Tuning a minibinder against CheW

The target is CheW from Bacillaceae, a chemotaxis protein that couples chemoreceptors to the kinase CheA. The site is a largely hydrophobic stretch of strands, flanked by a loop and the C-terminal helix.

Target sequence: MSNNLEKLIVFTSGEQQYGLPLSQLLSIERVKNIATVPNTPAVIEGVILVRGELIAVVDMKNVFEQIKTEDSIHTRLLVCKWEDKSVALLVEEASDIVQVEGDAFQDLQEQSIDRSFSKQLVQMGDRFVTMVDLKAFIAFLETECLAS

Starting binder, 93 residues: SEDEKAIAGVEALLGVFFEIRILVEAAKHSDDKEIKRFAKKKIKKNKKIFKKGAKKEKKYLKKRLREGKNPPLTRKLLAIVDKMQKYVKDNPN

The two are predicted to dock like this:
């Protein structure tokens, strides 16, 4: 099945690379005008107002490494959407848009899965890109707000 | 299944609750007057949706308990709805 080409947006947080289907990306924004909100899970950096919608901003380095992203000229907000739900991902760098074959995806073994929303890898040369399952990621955020 | 229906109902409430949590904090603490105004308007709409949905879901979950349908799961789901309702009640606009 060589016709299952997938386009991914690849981003960097920490020393790791992550990916999302490009079809889930609405825009890439420079980091500004994040309104900080206290009393939310630590991974929620704040909110932004984009095109008439108030969208939660999630610090992806904090999600994966429990270390806050430091602002730089390379930091970006990836405004993503799954169905009627949107989220903005704060990342250290939006690295690449790549096209991969469907068979380049590898499921992690059960014992290697740390998070319900990161169960697949894509091998790109000598690097691995960890896929973020946006549906599962949004569910994770919703559950985190209940627990805090 | 009936268990999946009960879980899906609570998950739908959780989505609305997540928005309320974020909007309440934005309305209280944002320095941006436009964000505060937008958040206050959305809180009113989302609280109405949540209150109606929570009432409906609690009625269904209580019926499940009376009928003895998976009591451990049903009690857990009720506790989740109760926790969300308490938050929404404690945070009026």
């Amino acid at each position: 099945m060589s016709n299952n080409l997938e386009k991914l947006i690849v981003f960097t947080s920490g020393e790791q690379q992550y990916g999302l289907p490009l079809s889930q990306l609405l825009s890439i924004e420079r980091v500004k005008n994040i309104a900080t909100v206290p009393n939310t899970p630590a991974v929620i950096e704040g909110v932004i107002l984009v095109r008439g919608e108030l969208i939660a901003v999630v610090d992806m380095k904090n999600v994966f490494e429990q270390i806050k992203t430091e602002d730089s000229i390379h930091t970006r907000l990836l405004v993503c959407k799954w169905e009627d739900k949107s989220v903005a991902l704060l990342v250290e760098e939006a690295s690449d848009i790549v096209q991969v074959e469907g068979d380049a995806f590898q499921d992690l073994q059960e014992q290697s899965i740390d998070r319900s929303f990161s169960k697949q890898l894509v091998q790109m040369g000598d690097r691995f890109v960890t896929m973020v399952d946006l549906k599962a990621f949004i569910a994770f955020l919703e559950t985190e707000c209940l627990a805090s | 299944s009936e268990d999946e229906k009960a879980i899906a109902g609570v998950e739908a409430l959780l989505g609305v609750f997540f928005e309320i949590r974020i909007l309440v904090e934005a309305a209280k603490h944002s320095d941006d007057k436009e964000i505060k105004r937008f958040a206050k308007k959305k809180i009113k709409k989302n609280k109405k949706i949540f209150k109606k949905g929570a009432k409906k879901e609690k009625k269904y979950l209580k019926k499940r308990l009376r009928e003895g349908k998976n009591p451990p799961l049903t009690r857990k789901l009720l506790a989740i709805v109760d926790k969300m309702q308490k938050y929404v009640k404690d945070n009026p606009n």

At the start, the binder's first helix lays Phe18 against target Ile44, Ala56, Leu141, Glu142 and Cys145, and runs past the target loop from Val37 to Thr40. Its second helix covers target Leu49 and Leu54, and its third meets target Leu146. All structures and effects on binding here are computed, not measured, and reflect how a structure prediction model judges the interface. Each step mutates the template, meaning the best design so far.

1. What does E25T do in the first helix? The modelled interface is about the same, so the template stays. Binder Glu25 lies along the target loop from Val37 to Thr40 and hydrogen bonds to Asn39, whereas threonine reaches only Val37. Binder Ile22 also loses target Thr40. These loop contacts appear dispensable here.

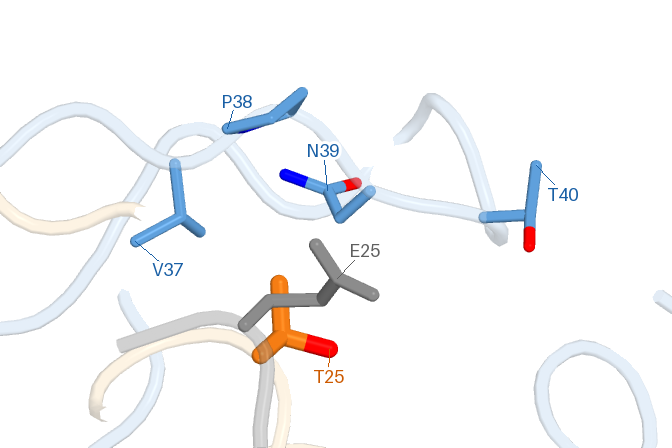
E25T, with the old side chain in gray, the new one in orange, and target Val37, Pro38, Asn39 and Thr40 in blue. These views use one predicted model apiece and draw its polar contacts as dashes; the text follows the consensus of the predictions, so the two can differ.

2. How does the charge reversal R21E fare? The modelled interface deteriorates sharply, and the mutation is dropped. Binder Arg21, in the first helix, hydrogen bonds to target Ser148 and the backbones of Asn39 and Cys145. The glutamate variant cannot be placed reliably. Backbone carbonyls need a hydrogen bond donor, so a negatively charged acceptor probably suits this spot poorly.

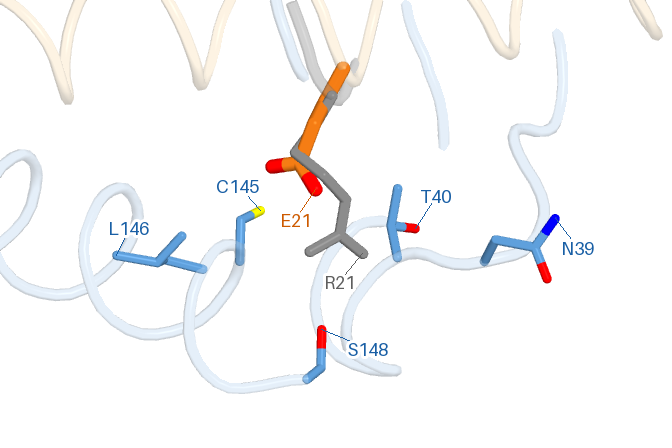
R21E beside target Asn39, Cys145 and Ser148.

3. What follows from E34V in the second helix? Little changes in the modelled interface, and the template keeps Glu34. The glutamate rests against target Leu49, which the shorter valine only grazes, suggesting that this contact contributes little.

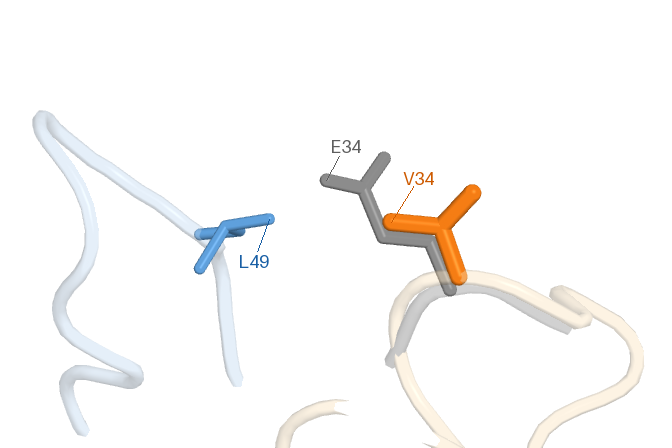
E34V beside target Leu49.

4. What happens with E25F+F38S? The modelled interface deteriorates greatly, and neither mutation is kept. In the template, Glu25 meets the target loop and Phe38 covers target Leu49, Gly52, Glu53 and Leu54. The variant has no dependable pose. Serine may leave the target's leucines uncovered, or phenylalanine may crowd the loop, but the pair does not separate these effects.

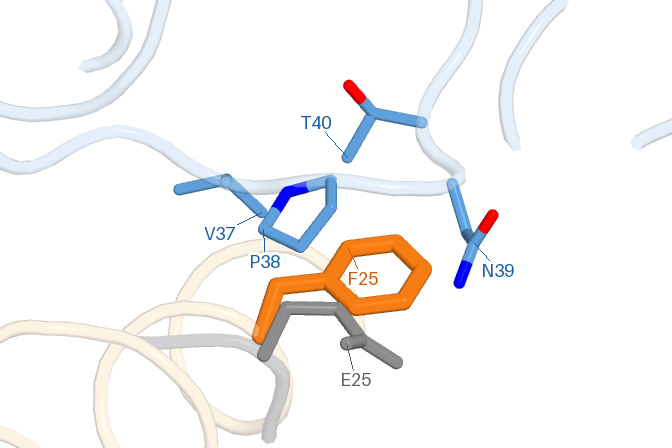
E25F with target Val37, Pro38, Asn39 and Thr40.

5. Where does L14M+S30T lead? The modelled interface improves greatly, and this variant becomes the template. Binder Leu14 touches target Glu142 and Leu146, while methionine keeps only Leu146. In the loop after the binder's first helix, Thr30 brushes target Ala35 much as serine does. Elsewhere, binder Arg21 gains a hydrogen bond to the backbone of target Ser148 and binder Ala26 meets target Val47, while binder Glu25 and Ile80 lose target Pro38 and Leu146, respectively. The binder may settle differently, but neither mutation can be credited alone.

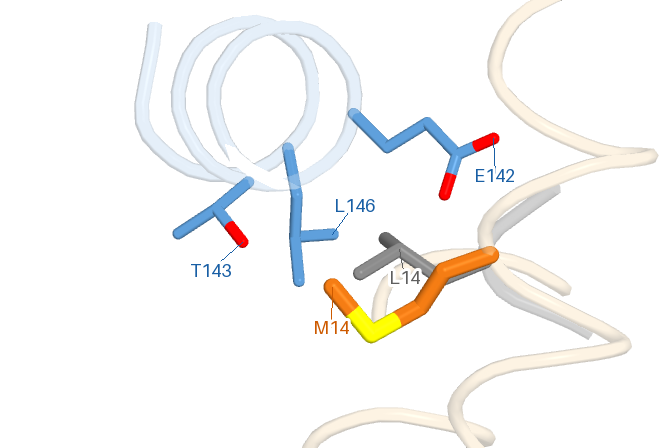
L14M with target Glu142, Thr143 and Leu146.

6. What comes of the larger side chains in G15H+M84W? The modelled interface deteriorates markedly, so the template stands. Binder Gly15 hardly reaches target Lys85 and Glu142, whereas histidine contacts both and hydrogen bonds to Glu142. Binder Trp84 meets target Leu146, as methionine does. However, binder Phe18 loses target Ala56, and binder Arg21 loses its bonds to the backbones of target Asn39 and Ser148. Bulk at either position may lever the first helix out of place.

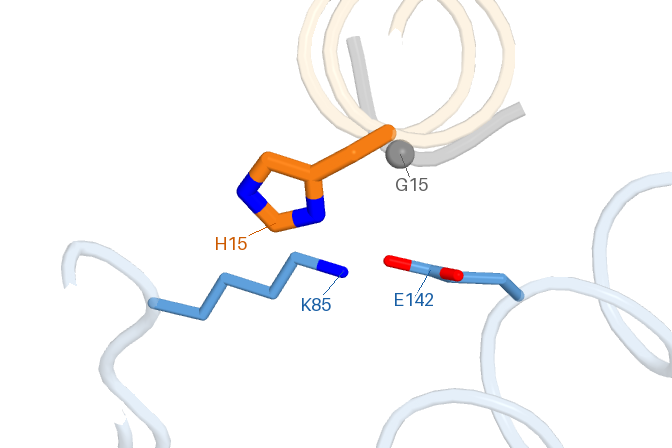
G15H beside target Lys85 and Glu142.

7. How does F17H+K83V compare? The modelled interface holds roughly level, and the pair is not carried forward. Binder residue 17 shifts from target Leu146 to Cys145. In the third helix, valine cannot make the hydrogen bond that Lys83 gives to the backbone of target Leu146. Binder Ile80 regains that leucine, while binder Ile22 loses target Thr40, so gains and losses may cancel.

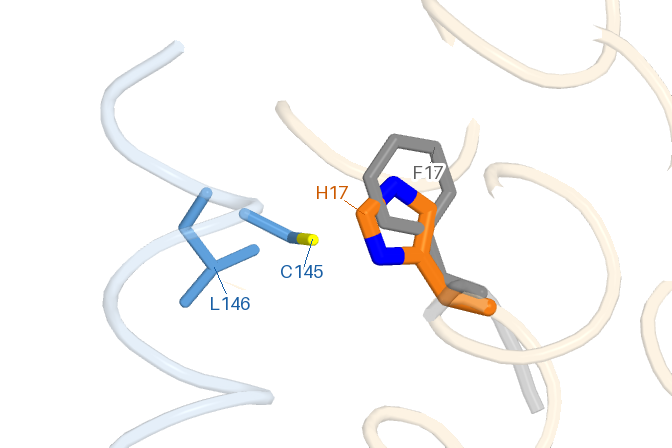
F17H beside target Cys145 and Leu146.

8. What is the effect of T30I? It is a large deterioration of the modelled interface, and Thr30 stays. Where threonine only skims target Ala35, isoleucine presses on Ala35 and Val37. Binder Ala26 loses target Val47, although binder Ile80 gains target Leu146. More contact is not always better, and this loop position seems to prefer a small polar side chain.

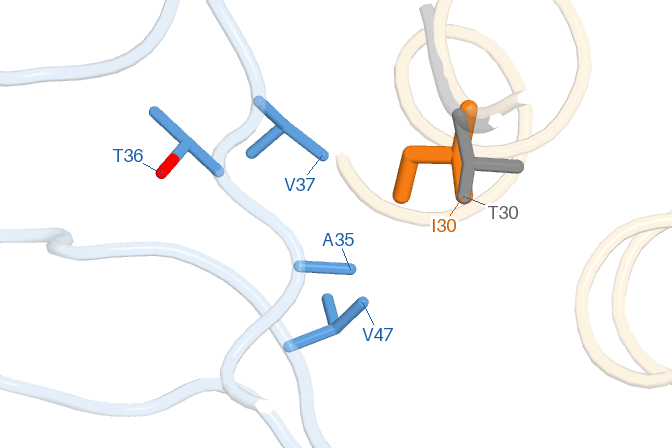
T30I with target Ala35, Thr36, Val37 and Val47.

9. Does K42R in the second helix make a difference? The modelled interface is essentially unchanged, and the template keeps Lys42. Both side chains form a salt bridge with target Glu53, so either positive group appears to serve.

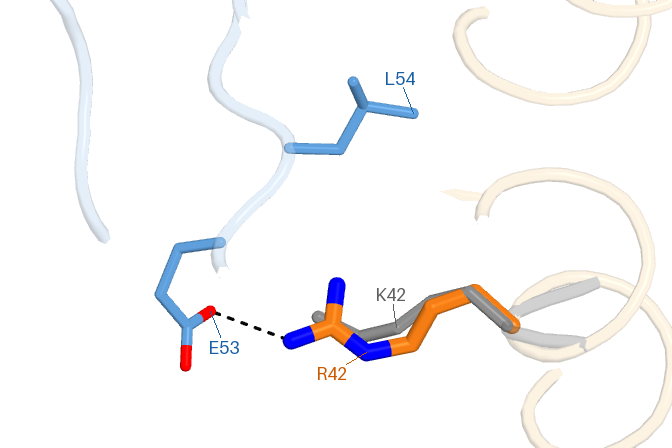
K42R beside target Glu53 and Leu54.

10. What about the aromatic pair H29F+K83W? The modelled interface deteriorates steeply, and both mutations are dropped. Binder Phe29 lies on target Pro38, as histidine does. Binder Trp83 leans on target Leu146 in place of lysine's hydrogen bond to its backbone. Step 7 loses that bond without a net penalty, so tryptophan's bulk or the loss of histidine's polarity is a likelier cause.

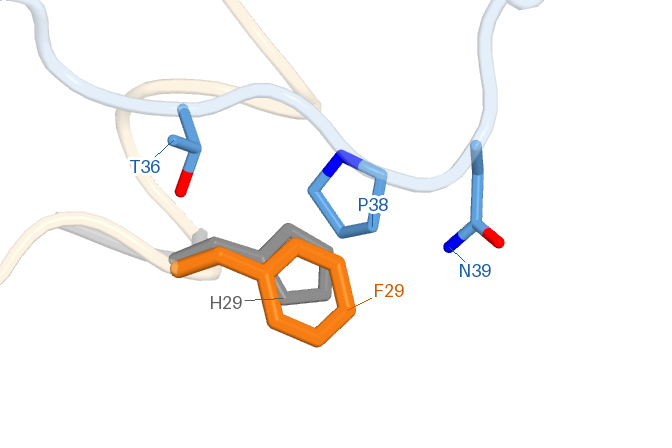
H29F with target Thr36, Pro38 and Asn39.

11. How does E25L+T30Q turn out? The modelled interface deteriorates heavily, leaving the template as it is. Binder Leu25 keeps target Val37 but gives up Asn39 and Thr40, while binder Gln30 contacts target Ala35 and hydrogen bonds to the backbone of Thr36. Among other shifts, binder Arg21 loses its bond to target Asn39. Since step 1 tolerates similar losses at position 25, the larger residue at position 30 is a plausible cause, as in step 8, though leucine may contribute.

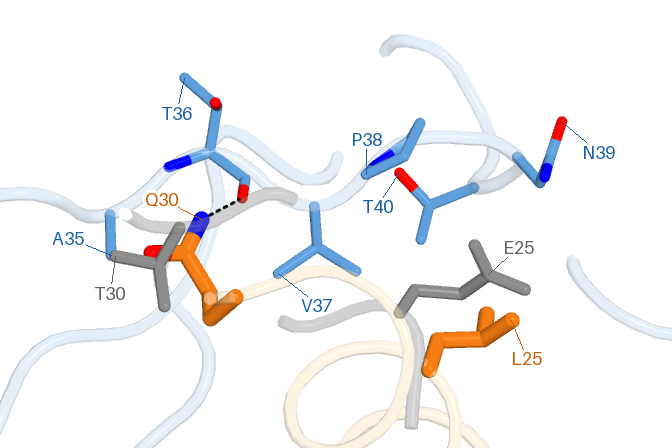
E25L+T30Q along the target loop from Ala35 to Thr40.

12. What does A26M bring to the first helix? The modelled interface deteriorates severely, and Ala26 stays. Alanine's methyl group sits against target Val47, and the methionine variant finds no convincing placement. There is probably too little room for a long side chain.

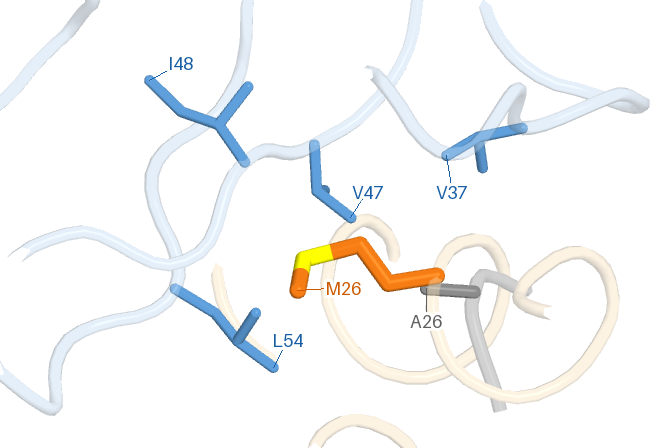
A26M laid onto the earlier design's pose, with target Val37, Val47, Ile48 and Leu54.

13. What if two phenylalanines are replaced, in F18E+F38L? The modelled interface deteriorates drastically, and the pair is discarded. In the template, Phe18 fills the patch around target Ile44, Leu141 and Cys145, and Phe38 covers target Leu49, Gly52 and Leu54. The variant's pose is too uncertain to read. Burying a negative charge next to target Glu142 is probably costly, though F18E is not tested alone.

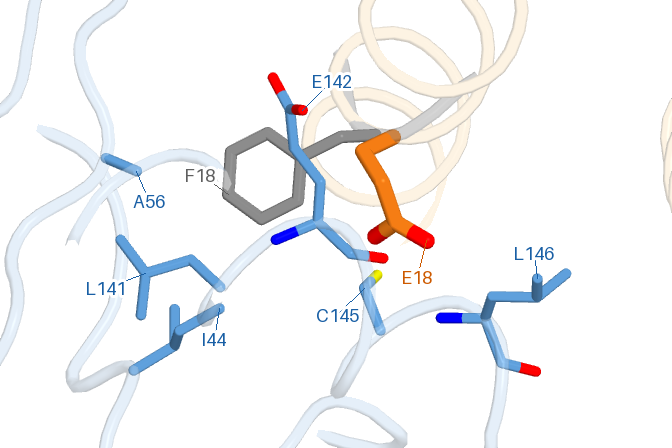
F18E laid onto the earlier design's pose, with target Ile44, Ala56, Leu141, Glu142 and Cys145.

14. What results from R21K+I43A? The modelled interface improves, and both mutations enter the template. Binder Lys21 keeps arginine's hydrogen bonds to the backbones of target Asn39, Cys145 and Ser148, and adds one to the Ser148 side chain. Binder Ile80 gains target Leu146 as binder Met14 loses it, and binder Ala26 leaves target Val47. Lysine's compact charged tip may fit better. Binder position 43 has no lasting target contact before or after, but it could act indirectly.

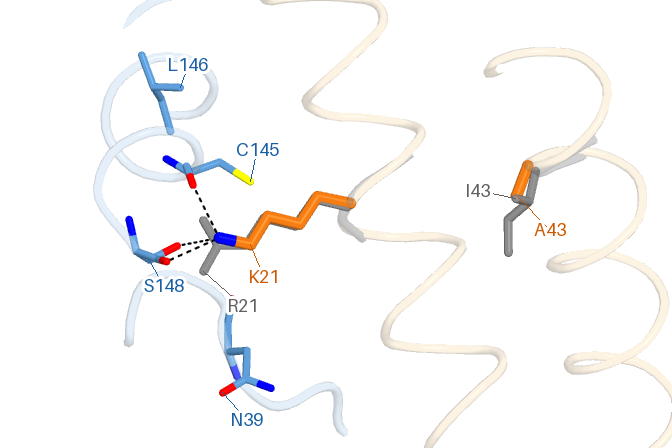
R21K+I43A with target Asn39, Cys145, Leu146 and Ser148.

15. How does the smaller side chain of F38V fare? It improves the modelled interface and joins the template. Binder Phe38 now contacts target Leu49 and Gly52, whereas valine contacts Leu49 and Leu54. Binder Lys42 also comes to rest against target Glu53. A compact hydrophobic group may let the second helix sit more snugly on the target's two leucines.

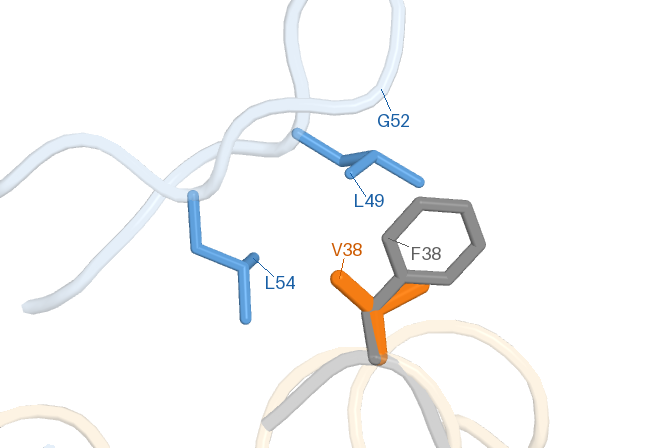
F38V with target Leu49, Gly52 and Leu54.

16. What does K21L+K42R do? The modelled interface deteriorates, so the template keeps both lysines. Binder Leu21 still touches target Cys145 but cannot hydrogen bond to it, Asn39 or Ser148. Binder Arg42 keeps the salt bridge with target Glu53 and bonds to the backbone of Gly52, while binder Ile80 and Lys83 lose their packing against target Leu146. Because K42R alone is neutral on an earlier template, the lost donor at position 21 is the likelier cause.

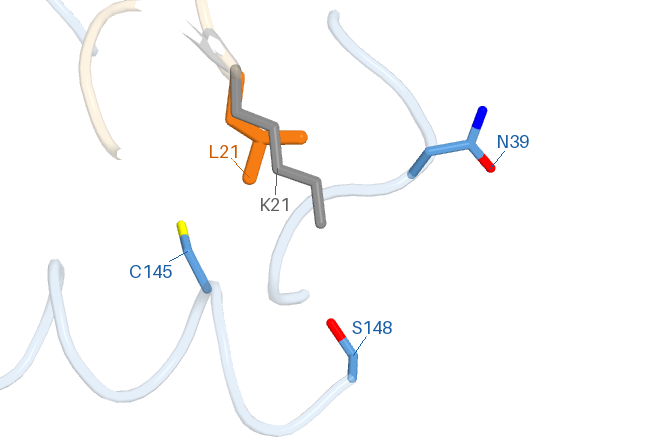
K21L beside target Asn39, Cys145 and Ser148.

17. Where does K21I+E25D take the design? The modelled interface deteriorates sharply, and neither mutation is kept. Binder Ile21 touches target Cys145 but makes none of lysine's hydrogen bonds. Binder Asp25 keeps glutamate's contacts with target Val37 and Asn39 and adds a bond to the Asn39 backbone, while binder Met14 loses target Thr143. The missing donor again looks important, although aspartate may share the blame.

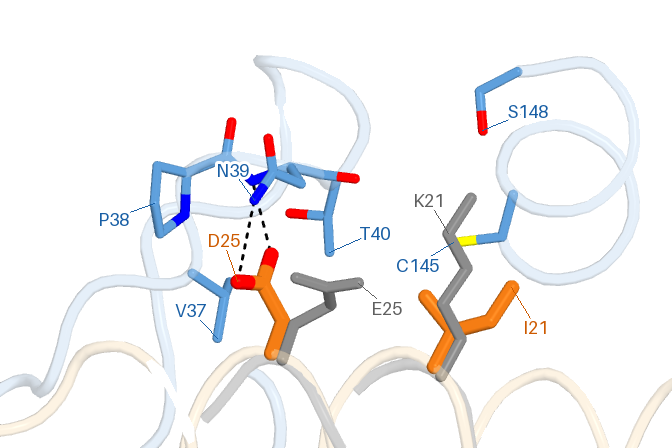
K21I+E25D with target Val37, Asn39, Cys145 and Ser148.

The best design is the template from step 15, carrying L14M+R21K+S30T+F38V+I43A. Its modelled interface is greatly improved over the start and is predicted with confidence.

Final sequence: SEDEKAIAGVEALMGVFFEIKILVEAAKHTDDKEIKRVAKKKAKKNKKIFKKGAKKEKKYLKKRLREGKNPPLTRKLLAIVDKMQKYVKDNPN

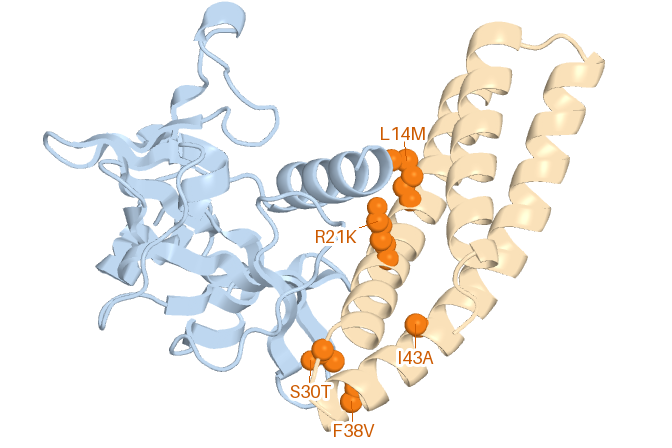
The final complex, with the target in pale blue, the binder in pale orange and the side chains that differ from the start as orange spheres.

Against CheW, the predictions favor a positively charged hydrogen bond donor at binder position 21, lysine or arginine, linking target Asn39 to Cys145 and Ser148. They also appear to favor a large hydrophobic residue such as Phe18 on the patch around target Ile44 and Leu141. In the second helix, compact Val38 suits target Leu49 and Leu54, and a positive residue at position 42 pairs with target Glu53. Binder Met14, Phe17, Ile80, Lys83 and Met84 supply mostly nonpolar packing around target Leu146.

The predictions also favor keeping binder position 26 small and position 30 small and polar, while tolerating threonine at 25 and valine at 34. They disfavor acidic or purely hydrophobic residues at 21. On the weaker evidence of paired mutations, they also disfavor a negative charge at 18 and added bulk among positions 15, 29, 83 and 84.